Side-chain swaps in a minibinder against a UPF0262 family protein

The surface that the binder covered on its target, a UPF0262 family protein from Rhodobacterales, was mostly helical and mixed aromatic and aliphatic side chains with charges of both signs. The binder was a helical minibinder of 72 residues. None of the designs was made or assayed, so every structure and outcome here is a prediction.

Target sequence: MTERLSQITLESSDGRAPSPEIEQEQNVAIFDLIEENHFALKHAPAGPYQLALGLAGSRLTFDLKCEDGSAATQFTVTLGELRQIVKDYTQICASYYEAVRSKPPAEIEVLDEARRAIHLEGARTLITVLDDYAVLDEDTARRLFTLVCALAA

Starting binder sequence: SLTPQEQILEKYHKVIRQVMFTRDRSKKGKLSDKNKKFAREELKKIVEAAKDDPELMERFNELGPIVEAVIQ

Backbone model:
């Protein structure tokens, strides 16, 4: 109940607007995450929280406010290993989408398995990277990883 | 520019891409019933529009089981 995100805003560092298709996918991802999630700050007032998530260079910034708008906490993590995983996920997604166009079904299935494995790796790495600041479950982490990838695009 | 055949195939690939992205962020990695229904309806429209094109139908039939596995 109080260990959740109630709102998420993505803050692009370059101000570049995504295509309408990508913007719609991001909005649906935010909606899905807000519907049900587990996110608990370790050393801050109780939630629910309003998150502003930003990425500038390799620094991922979490700005969290309580429901009344007062500050809960703010912290920044360096992507580190996440940077390579984000890159690998973006690349495997592109390979998968190209394979759907022209490749045999067996090759498409192999790429889908690899893509899902990389996405899960990203989610689990995000849990570890955030462990000093917050606890989140795997479903929440998968959805947050998707948003990190969207910010990095 | 794309031929009419290429345009139809591109629409099909785009729906698959959207489904895959939606699935990745869905609860436990599974689409909701509403999103499954929407995807199936969109793909049916595209396949119906191409029913008289044997090359497109061959590819759609080849992709069908993969699409079903993804949607499930």
């Amino acid at each position: 109940m109080t260990e959740r995100l109630s709102q998420i805003t993505l803050e692009s560092s370059d101000g570049r607007a995504p295509s309408p298709e990508i913007e719609q996918e991001q909005n649906v991802a935010i909606f899905d995450l807000i519907e049900e999630n587990h996110f608990a700050l370790k050393h801050a007032p109780a939630g629910p929280y309003q998150l502003a998530l930003g990425l500038a260079g390799s620094r991922l910034t979490f700005d969290l406010k309580c429901e009344d708008g007062s500050a809960a906490t703010q912290f920044t993590v360096t992507l580190g290993e996440l940077r390579q995983i984000v890159k690998d996920y973006t690349q495997i997604c592109a390979s998968y989408y190209e394979a759907v166009r022209s490749k045999p079904p067996a090759e498409i299935e192999v790429l889908d398995e690899a893509r899902r494995a990389i996405h899960l790796e990203g989610a689990r790495t995000l849990i570890t990277v955030l462990d000093d600041y917050a606890v989140l479950d795997e479903d929440t982490a998968r959805r947050l990883f998707t948003l990190v990838c969207a910010l990095a695009a | 520019s794309l031929t009419p055949q290429e345009q139809i195939l591109e629409k099909y690939h785009k729906v698959i891409r959207q489904v895959m992205f939606t699935r990745d962020r869905s609860k436990k990695g599974k689409l909701s019933d509403k999103n499954k229904k929407f995807a199936r309806e969109e793909l049916k429209k595209i396949v119906e529009a191409a029913k008289d094109d044997p090359e497109l139908m061959e590819r759609f039939n080849e992709l069908g089981p993969i699409v079903e596995a993804v949607i499930q």

Each design was built on the best one so far, called the baseline, and compared with it. Only swaps that improved on the baseline were carried forward.

The first design put phenylalanine in place of Gln18, a residue in the binder's first helix that only grazed target Glu21. With this swap, predicted affinity rose sharply, and the design became the baseline. Phe18 found no lasting partner on the target, so the contacts did not explain the gain.

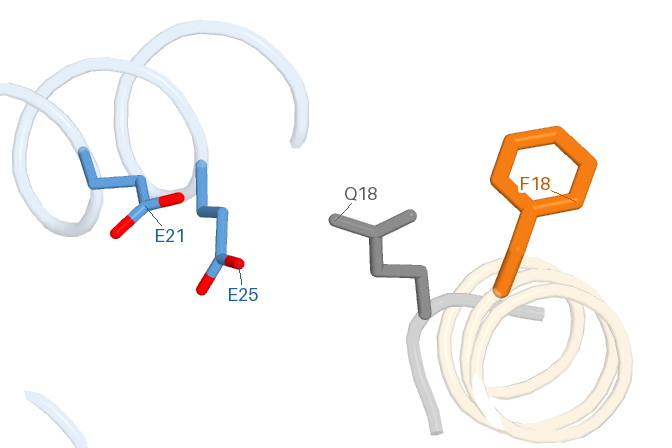
Phenylalanine in place of Gln18 near target Glu21 and Glu25, with the old side chain gray, the new one orange and target residues blue. Here and below, any dashes link polar atoms that lie close in one sampled model; the text goes by what most predictions agree on, which may be fewer bonds.

The second design combined tyrosine in place of His13, which lay against target Val100 and Arg101, with leucine in place of Ile66, which met target Pro105 and Glu109 from the third helix. Upon these swaps, the modelled complex formed more readily, and both were kept. Each new residue retained the old partners, and Leu66 added target Ile108. Fuller nonpolar packing may have helped, though neither swap was tried alone.

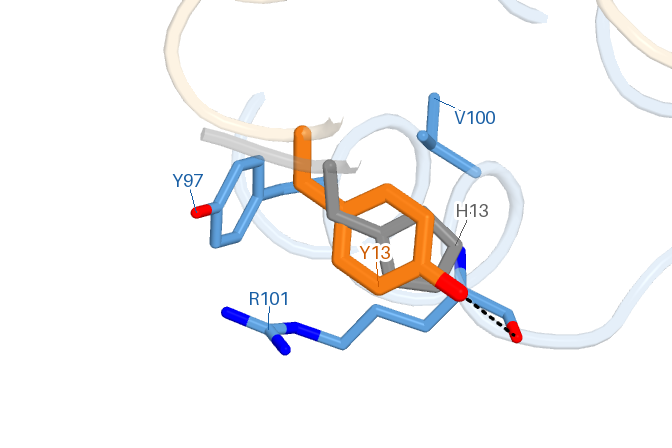
Tyrosine in place of His13, with target Tyr97, Val100 and Arg101.

Next came glutamine in place of Met20 and tyrosine in place of Ser26. In the first helix, Met20 had rested on target Tyr96 and made a backbone hydrogen bond to target Arg115; in the following loop, Ser26 had made one to target Arg142. Applied to the baseline, the pair was predicted to disfavor binding strongly. Gln20 hydrogen-bonded to target Tyr96 and Tyr26 leaned on target Arg143, but both backbone bonds disappeared. Losing methionine's nonpolar contact was one plausible cost, although either swap could have been responsible.

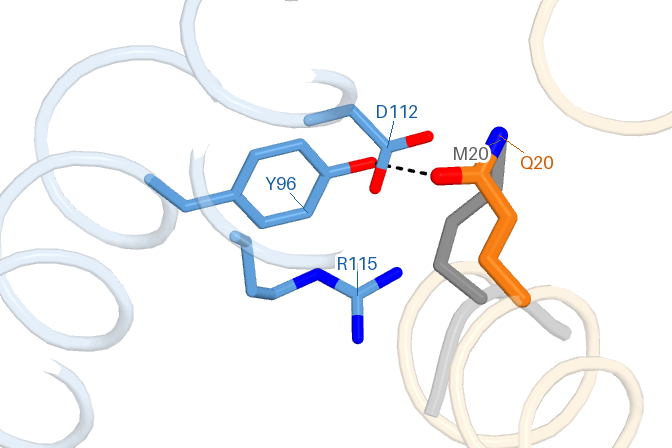
Glutamine in place of Met20, with target Tyr96, Asp112 and Arg115.

Aspartate in place of Glu10 shortened a first-helix side chain that formed a salt bridge with target Arg101. Per the model, binding moved downward. The bridge survived, so the contacts gave no clear cause. The shorter acid may have reached less comfortably or suited the helix less well.

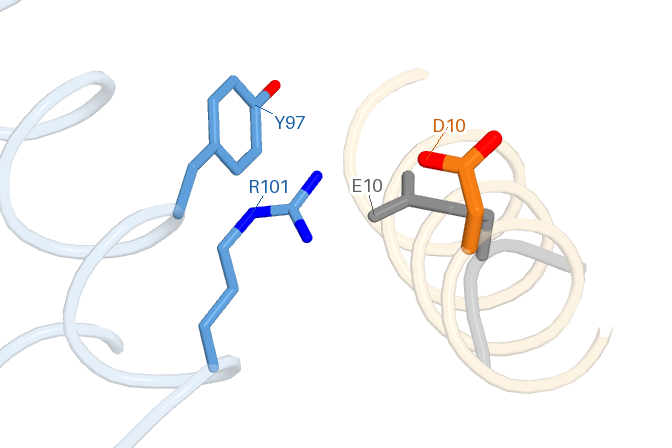
Aspartate in place of Glu10, with target Tyr97 and Arg101.

Aspartate in place of Arg17 reversed the charge of a first-helix residue that paired with target Glu25 and touched target Tyr97. Under this variant, the computed interaction was favored, and the swap joined the baseline. Asp17 still touched the tyrosine but now bridged to target Arg101. An acid probably complemented that arginine better than another positive charge had.

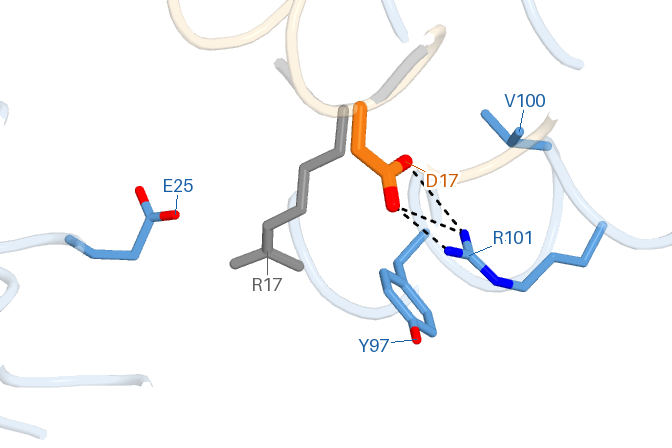
Aspartate in place of Arg17, with target Glu25, Tyr97, Val100 and Arg101.

The sixth design carried asparagine in place of Asp24 and tyrosine in place of Ser26. Both old residues made backbone hydrogen bonds to target Arg142, and Asp24, near the end of the first helix, also bridged to target Arg115. With the binder so modified, its predicted affinity fell. Asn24 met target Tyr89 and His119, and Tyr26 met target Asp32 and Arg143. However, the Arg115 bridge vanished, as did the binder loop's links to target Glu36, Asp139 and Arg142. These losses probably outweighed the gains, but could not be assigned to one swap.

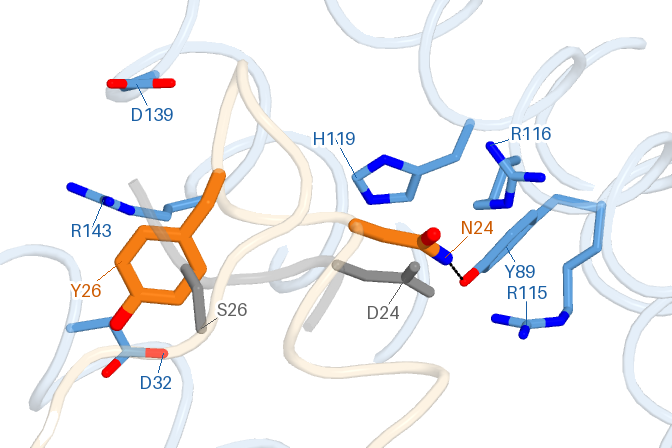
Asparagine in place of Asp24 and tyrosine in place of Ser26, with target residues including Asp32, Tyr89, Arg115, His119 and Arg143.

Methionine in place of Arg25 changed the end of the first helix, where arginine touched target Ala29, bridged to target Asp32 and made a backbone hydrogen bond to target Arg143. Upon this swap, the complex was predicted to form less readily. Met25 kept the backbone bond and lay against target Ala29, Arg143 and Thr146, but the extra packing apparently did not repay the lost salt bridge.

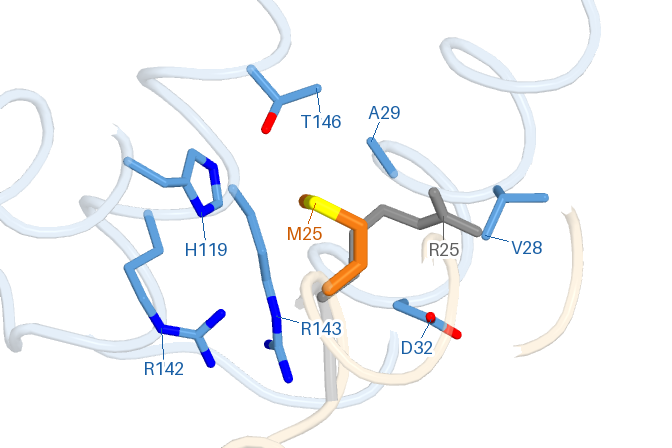
Methionine in place of Arg25, with target residues including Ala29, Asp32, Arg143 and Thr146.

Another design put glutamine in place of Phe21 and aspartate in place of Arg23, both in the first helix. Phe21 had nestled against target Cys93, Tyr96 and Arg115, while Arg23 had bridged to target Asp112 and lain along target Arg116. Applied to the baseline, the swaps strongly disfavored modelled binding. Both new residues made only glancing contact, and the binder shifted on the target. Removing an aromatic contact and a salt bridge together probably loosened its seating.

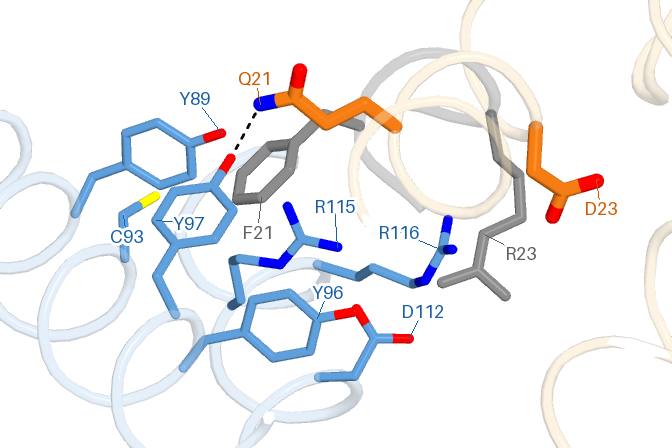
Glutamine in place of Phe21 and aspartate in place of Arg23, with target residues including Cys93, Tyr96, Asp112, Arg115 and Arg116.

Tyrosine in place of Met20 set a ring where methionine had rested on target Tyr96. Per the model, binding moved steeply downward. Tyr20 kept that partner and also pressed on target Asp112. The site seemed to prefer a slim, flexible side chain to a rigid ring, even one that touched more of the target.

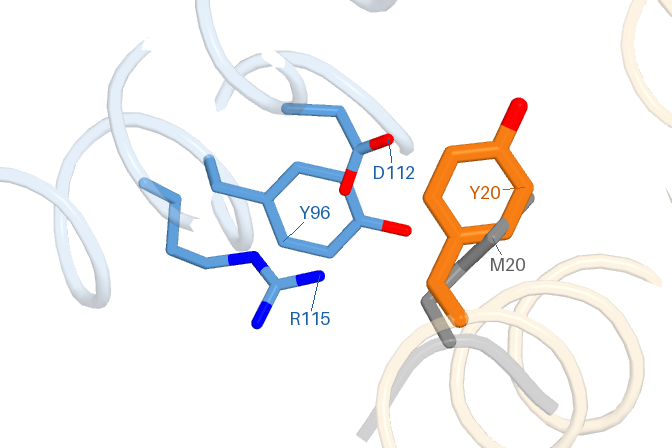
Tyrosine in place of Met20, with target Tyr96, Asp112 and Arg115.

In the third helix, phenylalanine was put in place of Arg59, which hydrogen-bonded to the backbone of target Val100 and Lys103. Under this variant, the predicted interaction was heavily disfavored. The binder could not be placed reliably, leaving its new contacts unknown. A likely cause was that a phenyl ring cannot donate hydrogen bonds to backbone carbonyls as arginine does.

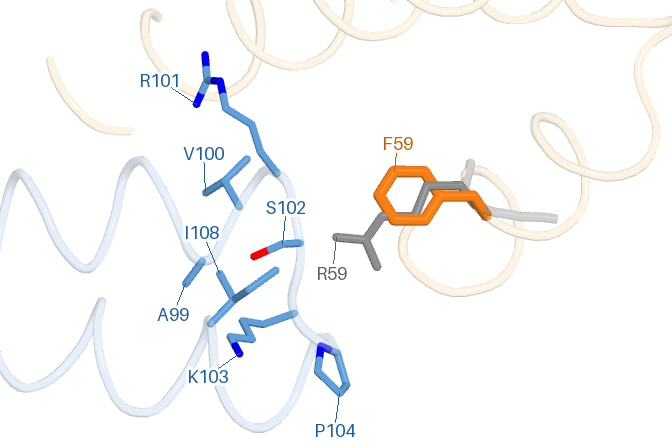
Phenylalanine in place of Arg59, overlaid on the baseline's pose, with target residues including Val100 and Lys103.

Lysine in place of Asp17 was then paired with tyrosine in place of Met20. Asp17 had engaged target Tyr97 and Arg101, and Met20 target Tyr96. Through these swaps, expected affinity fell sharply. Lys17 traded the bridge with target Arg101 for one with target Glu25, and Tyr20 again met target Tyr96 and Asp112. The tyrosine swap had been very costly alone, so lysine's share remained uncertain.

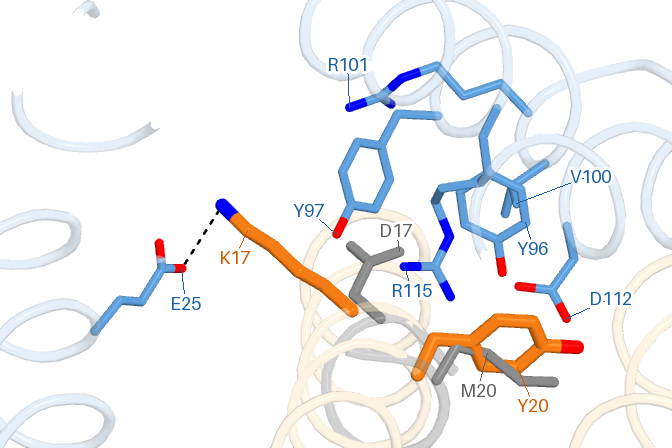
Lysine in place of Asp17 and tyrosine in place of Met20, with target residues including Glu25, Tyr96, Arg101 and Asp112.

Tyrosine in place of Arg23 altered the residue that bridged to target Asp112 while lying near the like charges of target Arg115 and Arg116. Upon this swap, the modelled complex formed far less readily. No dependable arrangement of the two proteins emerged. The salt bridge was presumably worth more than any relief from repulsion.

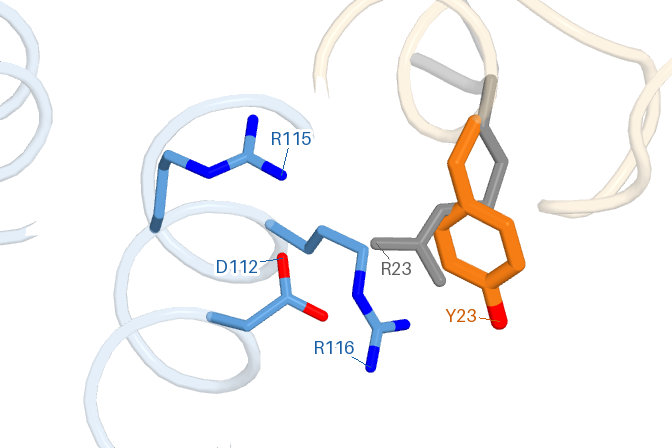
Tyrosine in place of Arg23, overlaid on the baseline's pose, with target Asp112, Arg115 and Arg116.

Phenylalanine in place of Leu63 enlarged a third-helix residue that just brushed target Val100, Pro105 and Ile108. Applied to the baseline, the swap was computed to disfavor binding greatly. Phe63 made fuller contact with target Pro105 and Ile108, which did not account for the drop. The ring may have been too bulky for the space.

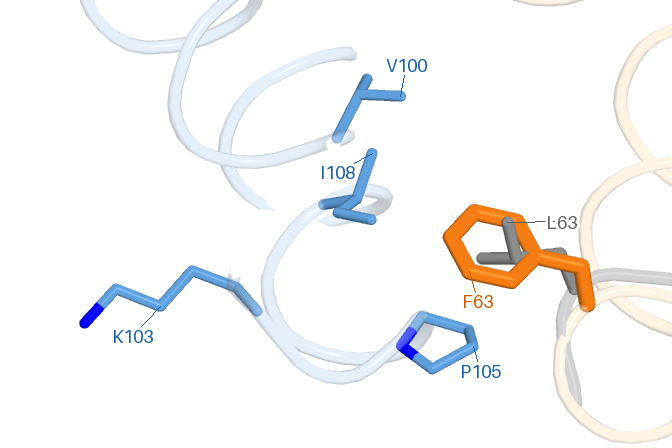
Phenylalanine in place of Leu63, with target Val100, Lys103, Pro105 and Ile108.

In the binder's loop, arginine was put in place of Lys27, which lay against target Glu36 and formed a salt bridge with it. Per the model, binding moved neither up nor down to any clear degree. Arg27 reproduced both contacts, suggesting that either positive side chain served. The baseline kept its lysine.

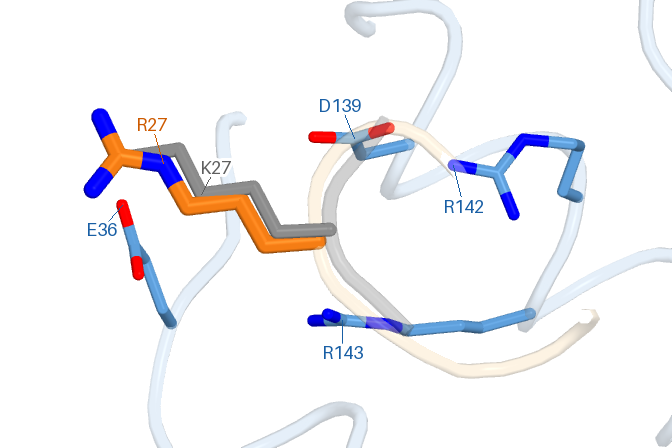
Arginine in place of Lys27, with target Glu36, Asp139, Arg142 and Arg143.

Lysine in place of Arg25 exchanged one base for another at the binder's contact with target Ala29, Asp32 and Arg143. Under this variant, the computed interaction was strongly disfavored. Lys25 touched target Thr146 and bridged to target Glu25 instead of Asp32. As with methionine, losing the Asp32 bridge was the likely cost, although the contacts did not explain why lysine fared worse.

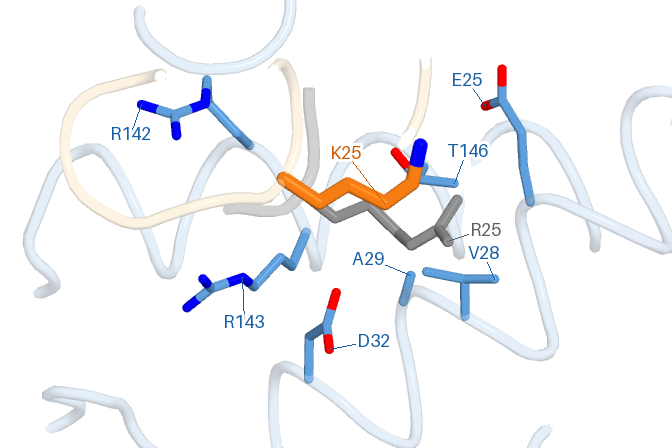
Lysine in place of Arg25, with target residues including Glu25, Ala29, Asp32, Arg143 and Thr146.

Tyrosine in place of Leu63 revisited the position that skimmed target Val100, Pro105 and Ile108. With this swap, predicted affinity fell steeply. Tyr63 touched target Pro105 and hydrogen-bonded to the backbone of target Lys103, while binder Arg59 lost its bond to target Val100 and binder Asp17 its bridge to target Arg101. Together with the phenylalanine result, this suggested too little room for an aromatic ring.

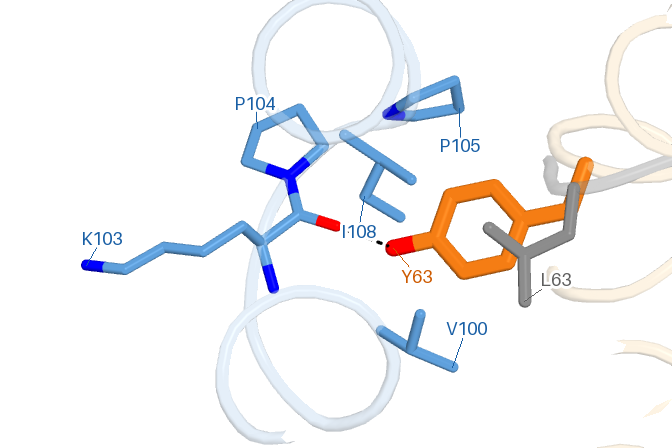
Tyrosine in place of Leu63, with target residues including Val100, Lys103, Pro105 and Ile108.

The best design overall was therefore the fifth, with tyrosine in place of His13, aspartate in place of Arg17, phenylalanine in place of Gln18 and leucine in place of Ile66. It was predicted to bind far better than the start, and its interface was modelled with confidence.

Best binder sequence: SLTPQEQILEKYYKVIDFVMFTRDRSKKGKLSDKNKKFAREELKKIVEAAKDDPELMERFNELGPLVEAVIQ

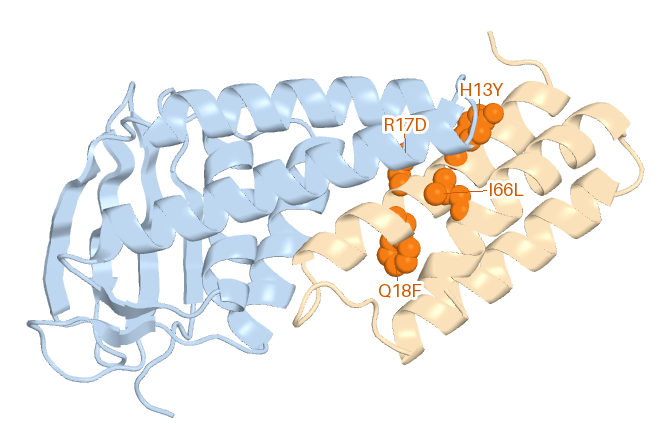
The whole final complex, with the target pale blue, the binder pale orange and the side chains that differ from the start as orange spheres.

For this target, the predictions favored a binder whose first helix laid Met20 and Phe21 against target Tyr96 and flanked them with well-placed charges. On one side, Glu10 and Asp17 paired with target Arg101. On the other, Arg23 paired with target Asp112, Asp24 with target Arg115, and Arg25 with target Asp32. From the third helix, Arg59 supplied hydrogen bonds to the target's backbone. Phenylalanine was strongly favored at binder position 18 despite having no steady contact, and either lysine or arginine suited position 27. The support for binder Tyr13, Phe21, Asp24 and Leu66 was less direct, coming only from paired swaps.

The predictions argued against aromatic rings at binder positions 20, 23, 59 and 63, a shorter acid at 10, and lysine or methionine at 25. Tyrosine at 26 was also suspect, though never tried alone. Added contacts often accompanied poorer predicted binding, and what the model appeared to reward was a side chain whose size, reach and charge matched its particular partner on the target.